Mutating a nanobody against an acylphosphatase

The target is an acylphosphatase from Actinomycetota: MTDVARPDVQACEQVRLTAWVRGRVQGVGFRWWVRARALELGLTGVARNLPDSRVEVVAEGPRERCAELLELLSGVPRHGRPGFVAGVTAEWSTARGGYSGFTQA

The starting nanobody, numbered sequentially along the chain, is: QVQLQESGGGLVQAGGSLRLSCAASGFTFSSASFGWYRQAPGKEREFVAAIYSDGSTDYADSVKGRFTISRDNAKNTVYLQMNSLKPEDTAVYYCAAIFVLGGRDRLYWGQGTQVTVSS

Predicted structure:
């Protein structure tokens, strides 16, 4: 019965979303916000600050859930998205595993 | 069992101060990170402040310089000190925690506490 924290995760297509977020996104709570959204979606991965002021978001899970996260990053701000997103570049690939939750770095 | 219990909300005049508390149990407090969110009527829940296990913090632009998040690991409690309150700070304030339980990251929300700022 088992994993109540992720009730809608299933054995379906697992993908990796890698997104690079530009804007005023460091030091404003953006990575915390991403992490909260990802955990609500049942995704694993990481949100990390890059030296060039971008935030890199790597998320793995069902394609539909990763697509939802991408819309939250790139679309009209929802859930009080902190900072300001000037743009997002995204890349899709096969999930590789290796994440045990969703962290920040 | 996990609990987050907010307290300290109430009615206050503009320019006043309140301190919210969030008492936590059911997980390892010192390794968890915490956030405060708020929700005004008719609006979506929005980020206010976060505090991490190493004590570092982040703030929304609208509250920087007025609000201070802190944690007391000995009391398993997170605080939000709110100064120079404005009517637009009126909202239900929610404590949120991210922690590891049973080898998995969990996100848990408290029940909320009402803050009303009158002009």
């Amino acid at each position: 019965m088992t994993d109540v924290a992720r009730p809608d995760v299933q054995a379906c297509e697992q993908v990796r979303l890698t997104a690079w977020v530009r804007g005023r996104v460091q030091g404003v709570g953006f990575r915390w916000w991403v992490r909260a959204r990802a955990l609500e979606l049942g995704l694993t991965g990481v949100a990390r600050n890059l030296p060039d002021s971008r935030v890199e978001v790597v998320a793995e899970g069902p394609r539909e859930r990763c697509a939802e996260l991408l819309e939250l990053l790139s679309g009209v701000p929802r859930h009080g998205r902190p900072g300001f997103v000037a743009g997002v570049t995204a890349e899709w690939s096969t999930a590789r595993g290796g994440y045990s939750g969703f962290t920040q770095a | 069992q996990v609990q987050l219990q907010e307290s300290g909300g109430g009615l206050v005049q503009a320019g006043g101060s309140l301190r919210l508390s969030c008492a936590a149990s059911g997980f390892t407090f010192s390794s968890a990170s915490f956030g405060w969110y708020r929700q005004a009527p008719g609006k979506e829940r929005e980020f206010v402040a976060a505090i991490y296990s190493d004590g570092s913090t982040d703030y929304a632009d609208s509250v920087k310089g007025r609000f201070t998040i802190s944690r007391d690991n000995a009391k398993n409690t997170v605080y939000l000190q709110m100064n120079s309150l404005k009517p637009e700070d009126t909202a239900v304030y929610y404590c949120a925690a991210i922690f590891v339980l049973g080898g998995r990251d969990r996100l848990y929300w408290g029940q909320g506490t009402q803050v009303t700022v009158s002009s």

All structures and changes in binding here come from computation, not experiment.

The first mutant carries D58→T in the binder's CDR2 loop, where the aspartate rests against target G27 and G29. This mutant probably binds far more loosely than the starting design, which remains the incumbent, the best design so far. It cannot be placed reliably on the target, so no contacts explain the loss. Threonine removes a negative charge and adds a branch near the backbone, and either could matter.

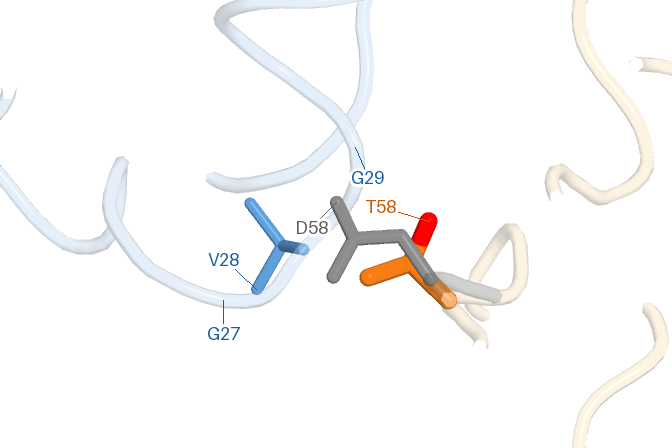
D58→T beside target G27, V28 and G29, with the old side chain in gray, the new one in orange and target residues in blue. Dashes in these pictures mark polar contacts in a single prediction; the text goes by what most predictions agree on, which may be fewer bonds.

The next mutant pairs D58→N, beside the same glycines, with L107→F in CDR3, where the leucine lies against target helix residues A36 and E40. It is predicted to lose a great deal of affinity and is dropped. Its binding mode is uncertain, and the lost charge cannot be separated from the added aromatic bulk.

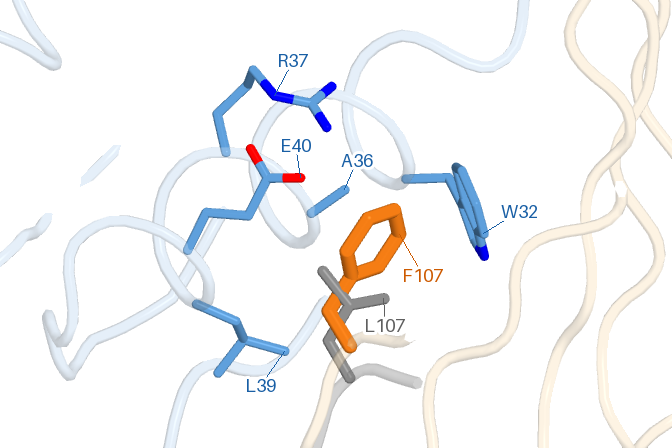
L107→F with target W32, A36, R37, L39 and E40.

Now D58→T comes with S33→D in CDR1, where the serine only grazes target W32 and R35. In the model these mutations disfavor the interaction, and the incumbent stays. Binder D33 forms a salt bridge with target R35, while T58 only skims target G27, V28 and G29. The loss is smaller than with D58→T alone, so the new carboxylate may partly compensate.

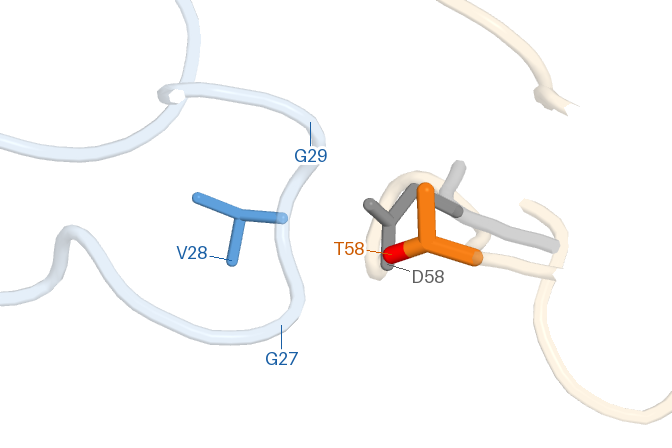
D58→T with target G27, V28 and G29.

S33→M puts a longer, nonpolar side chain in place of that serine near target W32 and R35. Its computed effect is to reduce binding sharply, so serine stays. No dependable complex emerges, though methionine may be too large for this spot.

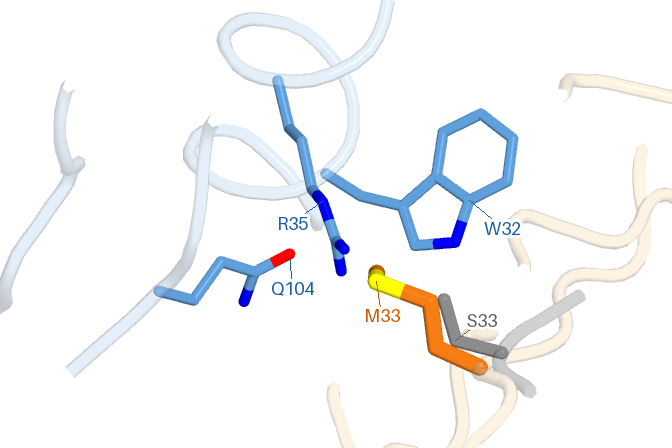
S33→M with target W32, R35 and Q104.

Another mutant combines S33→G with Y52→D in CDR2, where the tyrosine leans on target W32 and Q104. With both made, predicted affinity is roughly preserved, and the incumbent stands. Binder G33 brushes target W32, and D52 has only light contact with target R35 and Q104. The ring at 52 thus seems dispensable, at least alongside glycine at 33.

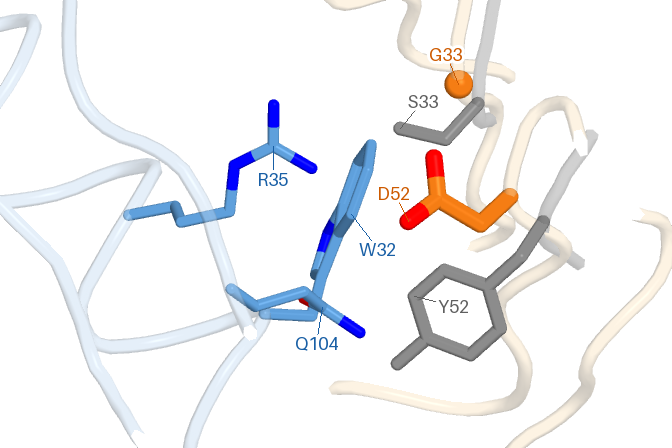
Y52→D and S33→G with target W32, R35 and Q104.

R106→F changes a CDR3 arginine that just reaches target L39. Binding is probably looser than the incumbent's, and the mutation is set aside. The phenylalanine finds no lasting partner. Binder D58 gains a salt bridge to target R31, but framework residue E44 loses its packing and salt bridge with target R78, which may be a poor exchange.

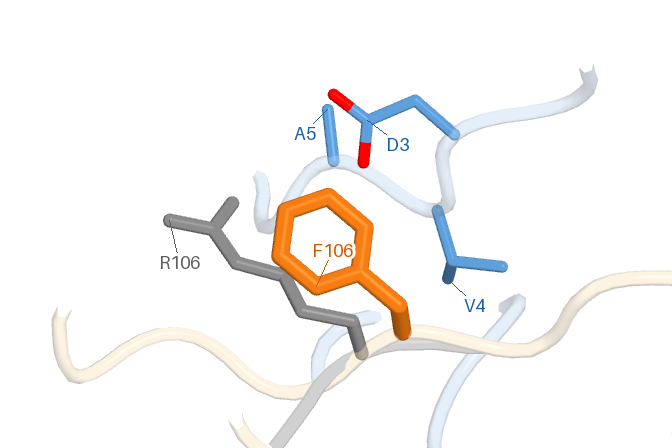
R106→F with target D3, V4 and A5.

R106→S swaps the same arginine, on the fringe of target L39, for a small polar residue. This mutant is predicted to gain affinity and becomes the incumbent, so S106 is carried forward. The serine also only grazes L39. Elsewhere, binder D58 gains a hydrogen bond to the backbone of target G29, while binder R45 loses its backbone hydrogen bond with target G80. The benefit looks indirect, since the contacts at 106 do not explain it.

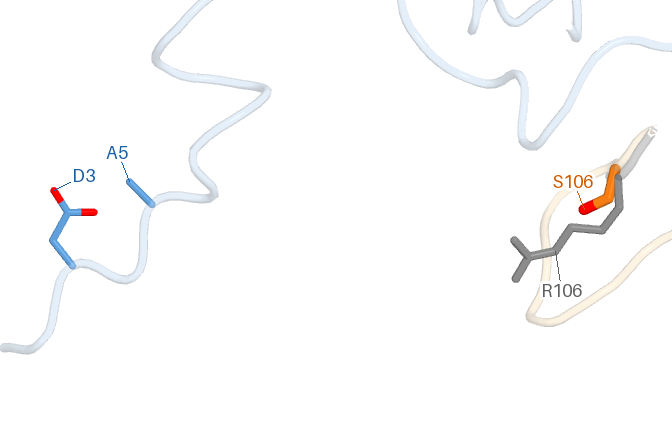
R106→S with target D3 and A5.

On this background come Y52→T and D58→T. The tyrosine lies against target W32 and Q104, and the aspartate now sits along target G27, V28 and G29, bonded to the G29 backbone. Under these mutations the interaction is expected to be strongly disfavored, and neither is kept. The model settles on no reliable arrangement, but removing the carboxylate that accepts the backbone hydrogen bond is a plausible cost.

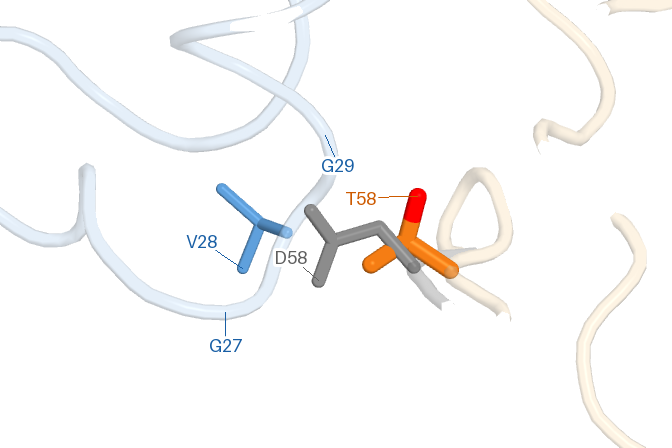
D58→T beside target G27, V28 and G29.

D58→T is then made alone on the incumbent, replacing the aspartate bonded to target G29. What it does in the model is reduce binding greatly, so the incumbent holds. Again there is no trustworthy complex to inspect, but a large loss evidently does not require Y52→T.

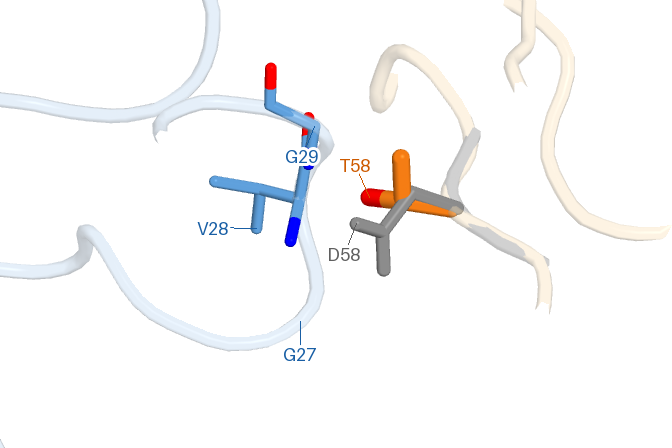
D58→T laid onto the earlier design's pose, with target G27, V28 and G29.

The following mutant joins Y52→E to D58→T, replacing the ring against target W32 and Q104 and the aspartate along target G27 to G29. Here predicted affinity climbs, and both mutations pass into a new incumbent. Binder E52 hydrogen-bonds to target Q104, and T58 fits against target G27, V28 and G29. Binder S33 trades packing against target W32 for a hydrogen bond to it, while binder Y37 loses its own bond to W32. Target H79 gains packing from binder E44 and a hydrogen bond with the backbone of binder R45.

Only Y52→E separates this mutant from the previous one, so glutamate accounts for the rescue, although whether T58 itself helps is unknown. Glutamate reaches farther than aspartate, which may let it bond to Q104. It also restores the negative charge lost at 58, as S33→D did when it softened the same loss.

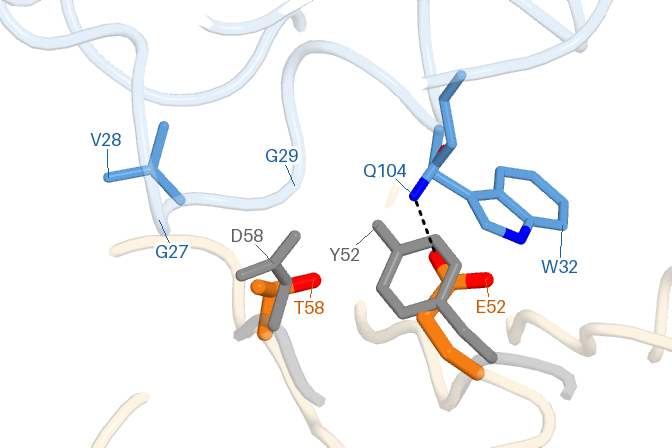
D58→T and Y52→E with target G27, V28, G29, W32 and Q104.

V100→T exchanges a methyl for a hydroxyl on a CDR3 residue with no persistent target contact. The mutant is probably much looser than the incumbent and is discarded. Threonine makes no lasting contact either, yet target H79 loses its packing with binder E44 and its hydrogen bonds to the backbones of binder R45 and F47. The nanobody may shift as a whole, but nothing at position 100 shows why.

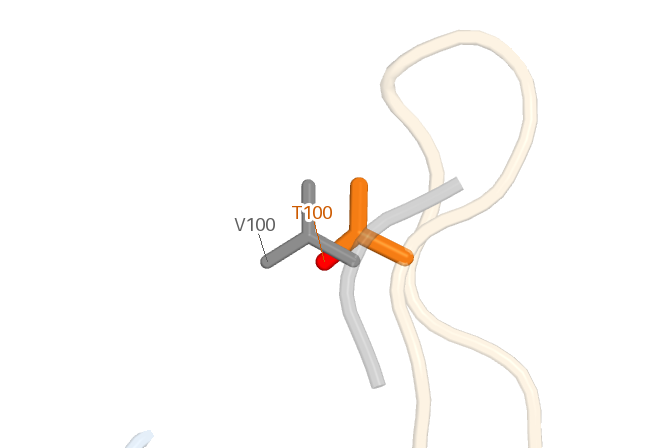
V100→T, with no target residue close enough to draw.

F34→Y and L107→W come together. The CDR1 phenylalanine lightly touches target W32, and the leucine nestles against target A36, L39 and E40. This mutant suffers a large loss of computed affinity and is not kept. Its placement is unreliable. Both mutants with an aromatic at 107 fare badly, suggesting limited room against the helix, but each carries a second mutation.

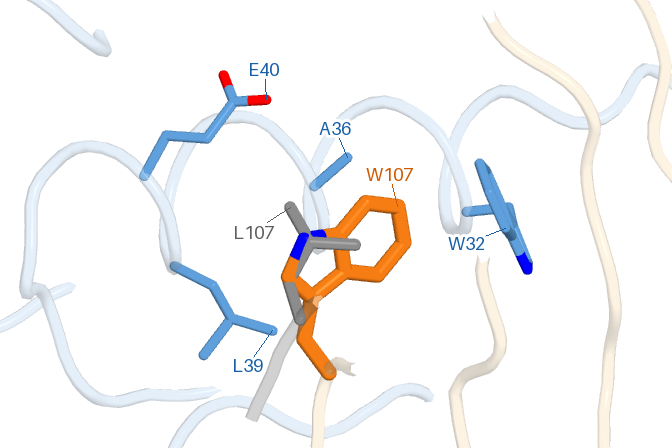
L107→W with target W32, A36, L39 and E40.

A32→S alters a CDR1 alanine with no regular target partner, and the accompanying S106→Y replaces the serine grazing target L39. The modelled interaction is disfavored, leaving the incumbent in place. Both positions touch the target as little as before, but the backbone of binder R45 loses its hydrogen bond to target H79. That may be the cost, and either mutation could cause it.

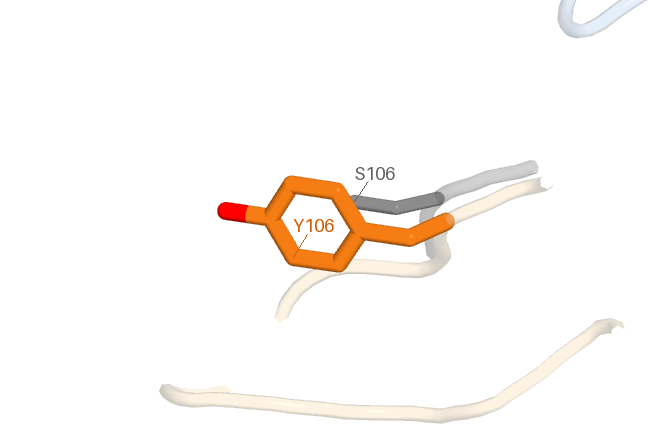
S106→Y, with no target residue near enough to show.

S56→T adds a methyl to a CDR2 serine that has no stable contact with the target. Its predicted effect is to leave binding about as it was, and it is not adopted. Threonine also stays clear of the interface, which probably explains the tolerance.

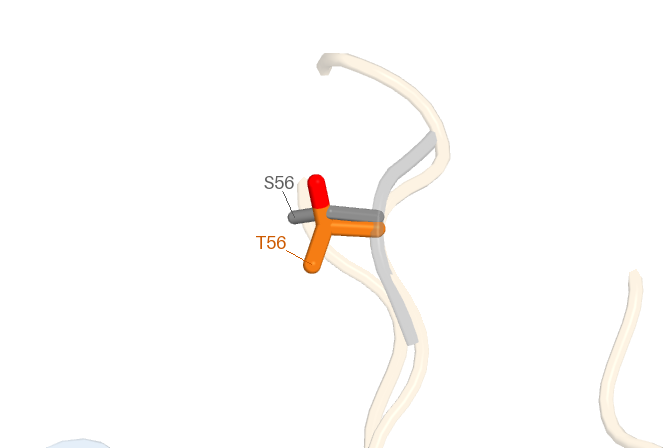
S56→T, with no target residue within drawing range.

S106→Y, near target L39, is next paired with L101→R, at a CDR3 leucine lacking any sustained target contact. Where these are made, computed affinity is about the same, and the incumbent remains. Binder R101 finds no partner and Y106 only brushes target L39. Tyrosine at 106 is therefore tolerable in this setting, which casts suspicion on A32→S in the earlier pair without proving it responsible.

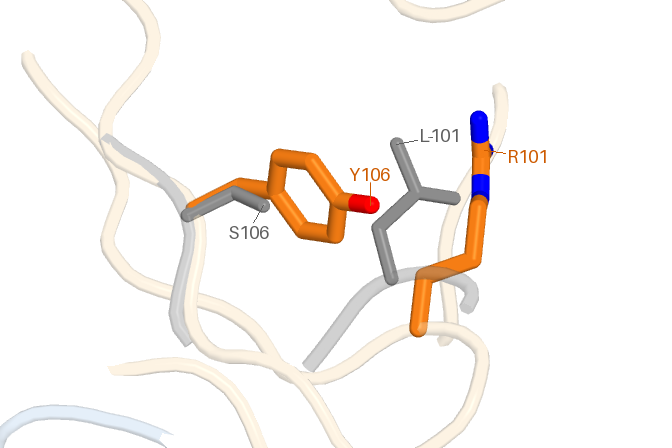
S106→Y and L101→R, with no target residue close enough to draw.

I98→F enlarges a CDR3 residue seated against target W32, R35 and L39. This mutant is probably far looser than the incumbent, so isoleucine stays. Phenylalanine keeps those contacts and adds target A36, but hydrogen bonds disappear between binder S33 and target W32, binder Y37 and target R37, and binder R45 and target H79. The larger ring likely props the surfaces apart, gaining local contact at the expense of the wider fit.

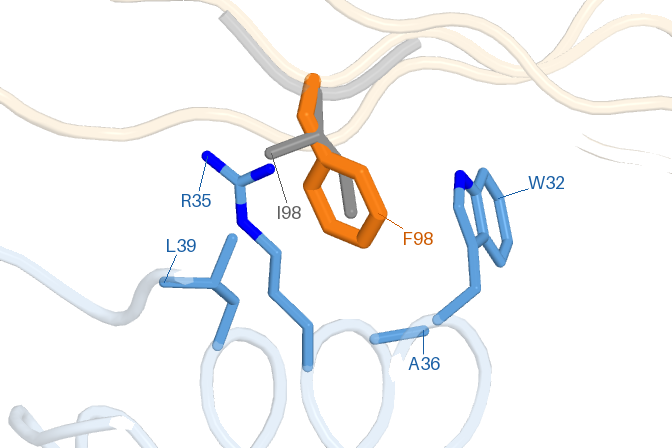
I98→F with target W32, R35, A36 and L39.

The best design overall carries Y52→E, D58→T and R106→S, and is predicted to bind far better than the start, with a confidently modelled interface: QVQLQESGGGLVQAGGSLRLSCAASGFTFSSASFGWYRQAPGKEREFVAAIESDGSTTYADSVKGRFTISRDNAKNTVYLQMNSLKPEDTAVYYCAAIFVLGGRDSLYWGQGTQVTVSS

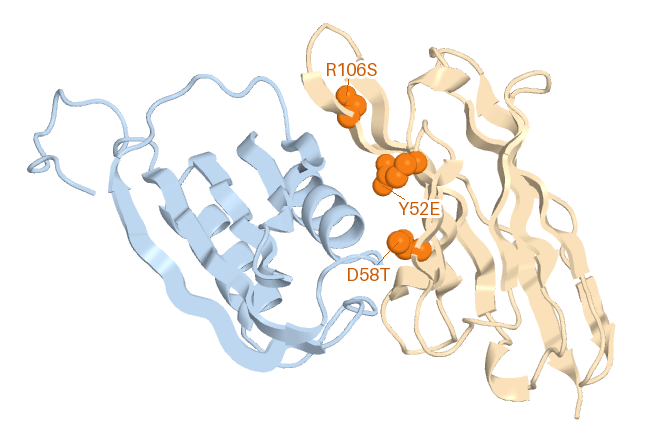
The whole final complex, with the target in pale blue, the binder in pale orange and the side chains that differ from the start as orange spheres.

The predictions favor a binder that surrounds target W32 with aromatic Y37 and F47, small A50 and A96, aliphatic I98 and a hydrogen-bonding S33, while L107 lies along the same helix. Around this core they favor acidic side chains: binder E44, D61 and D105 pair with target R78, R24 and R35 respectively, and binder E52 bonds to target Q104. The framework matters too. Binder Y37 and W109 bond to target R37 and E40, and binder residues 44 to 47 hold target H79, a grip that weakens in several poorer mutants.

At binder position 58, the predictions favor threonine only alongside E52, and otherwise aspartate. They prefer serine at 106 and valine at 100, although neither has much direct contact. They argue against methionine at 33, phenylalanine at 98 or 106 and, less certainly, aromatic bulk at 107.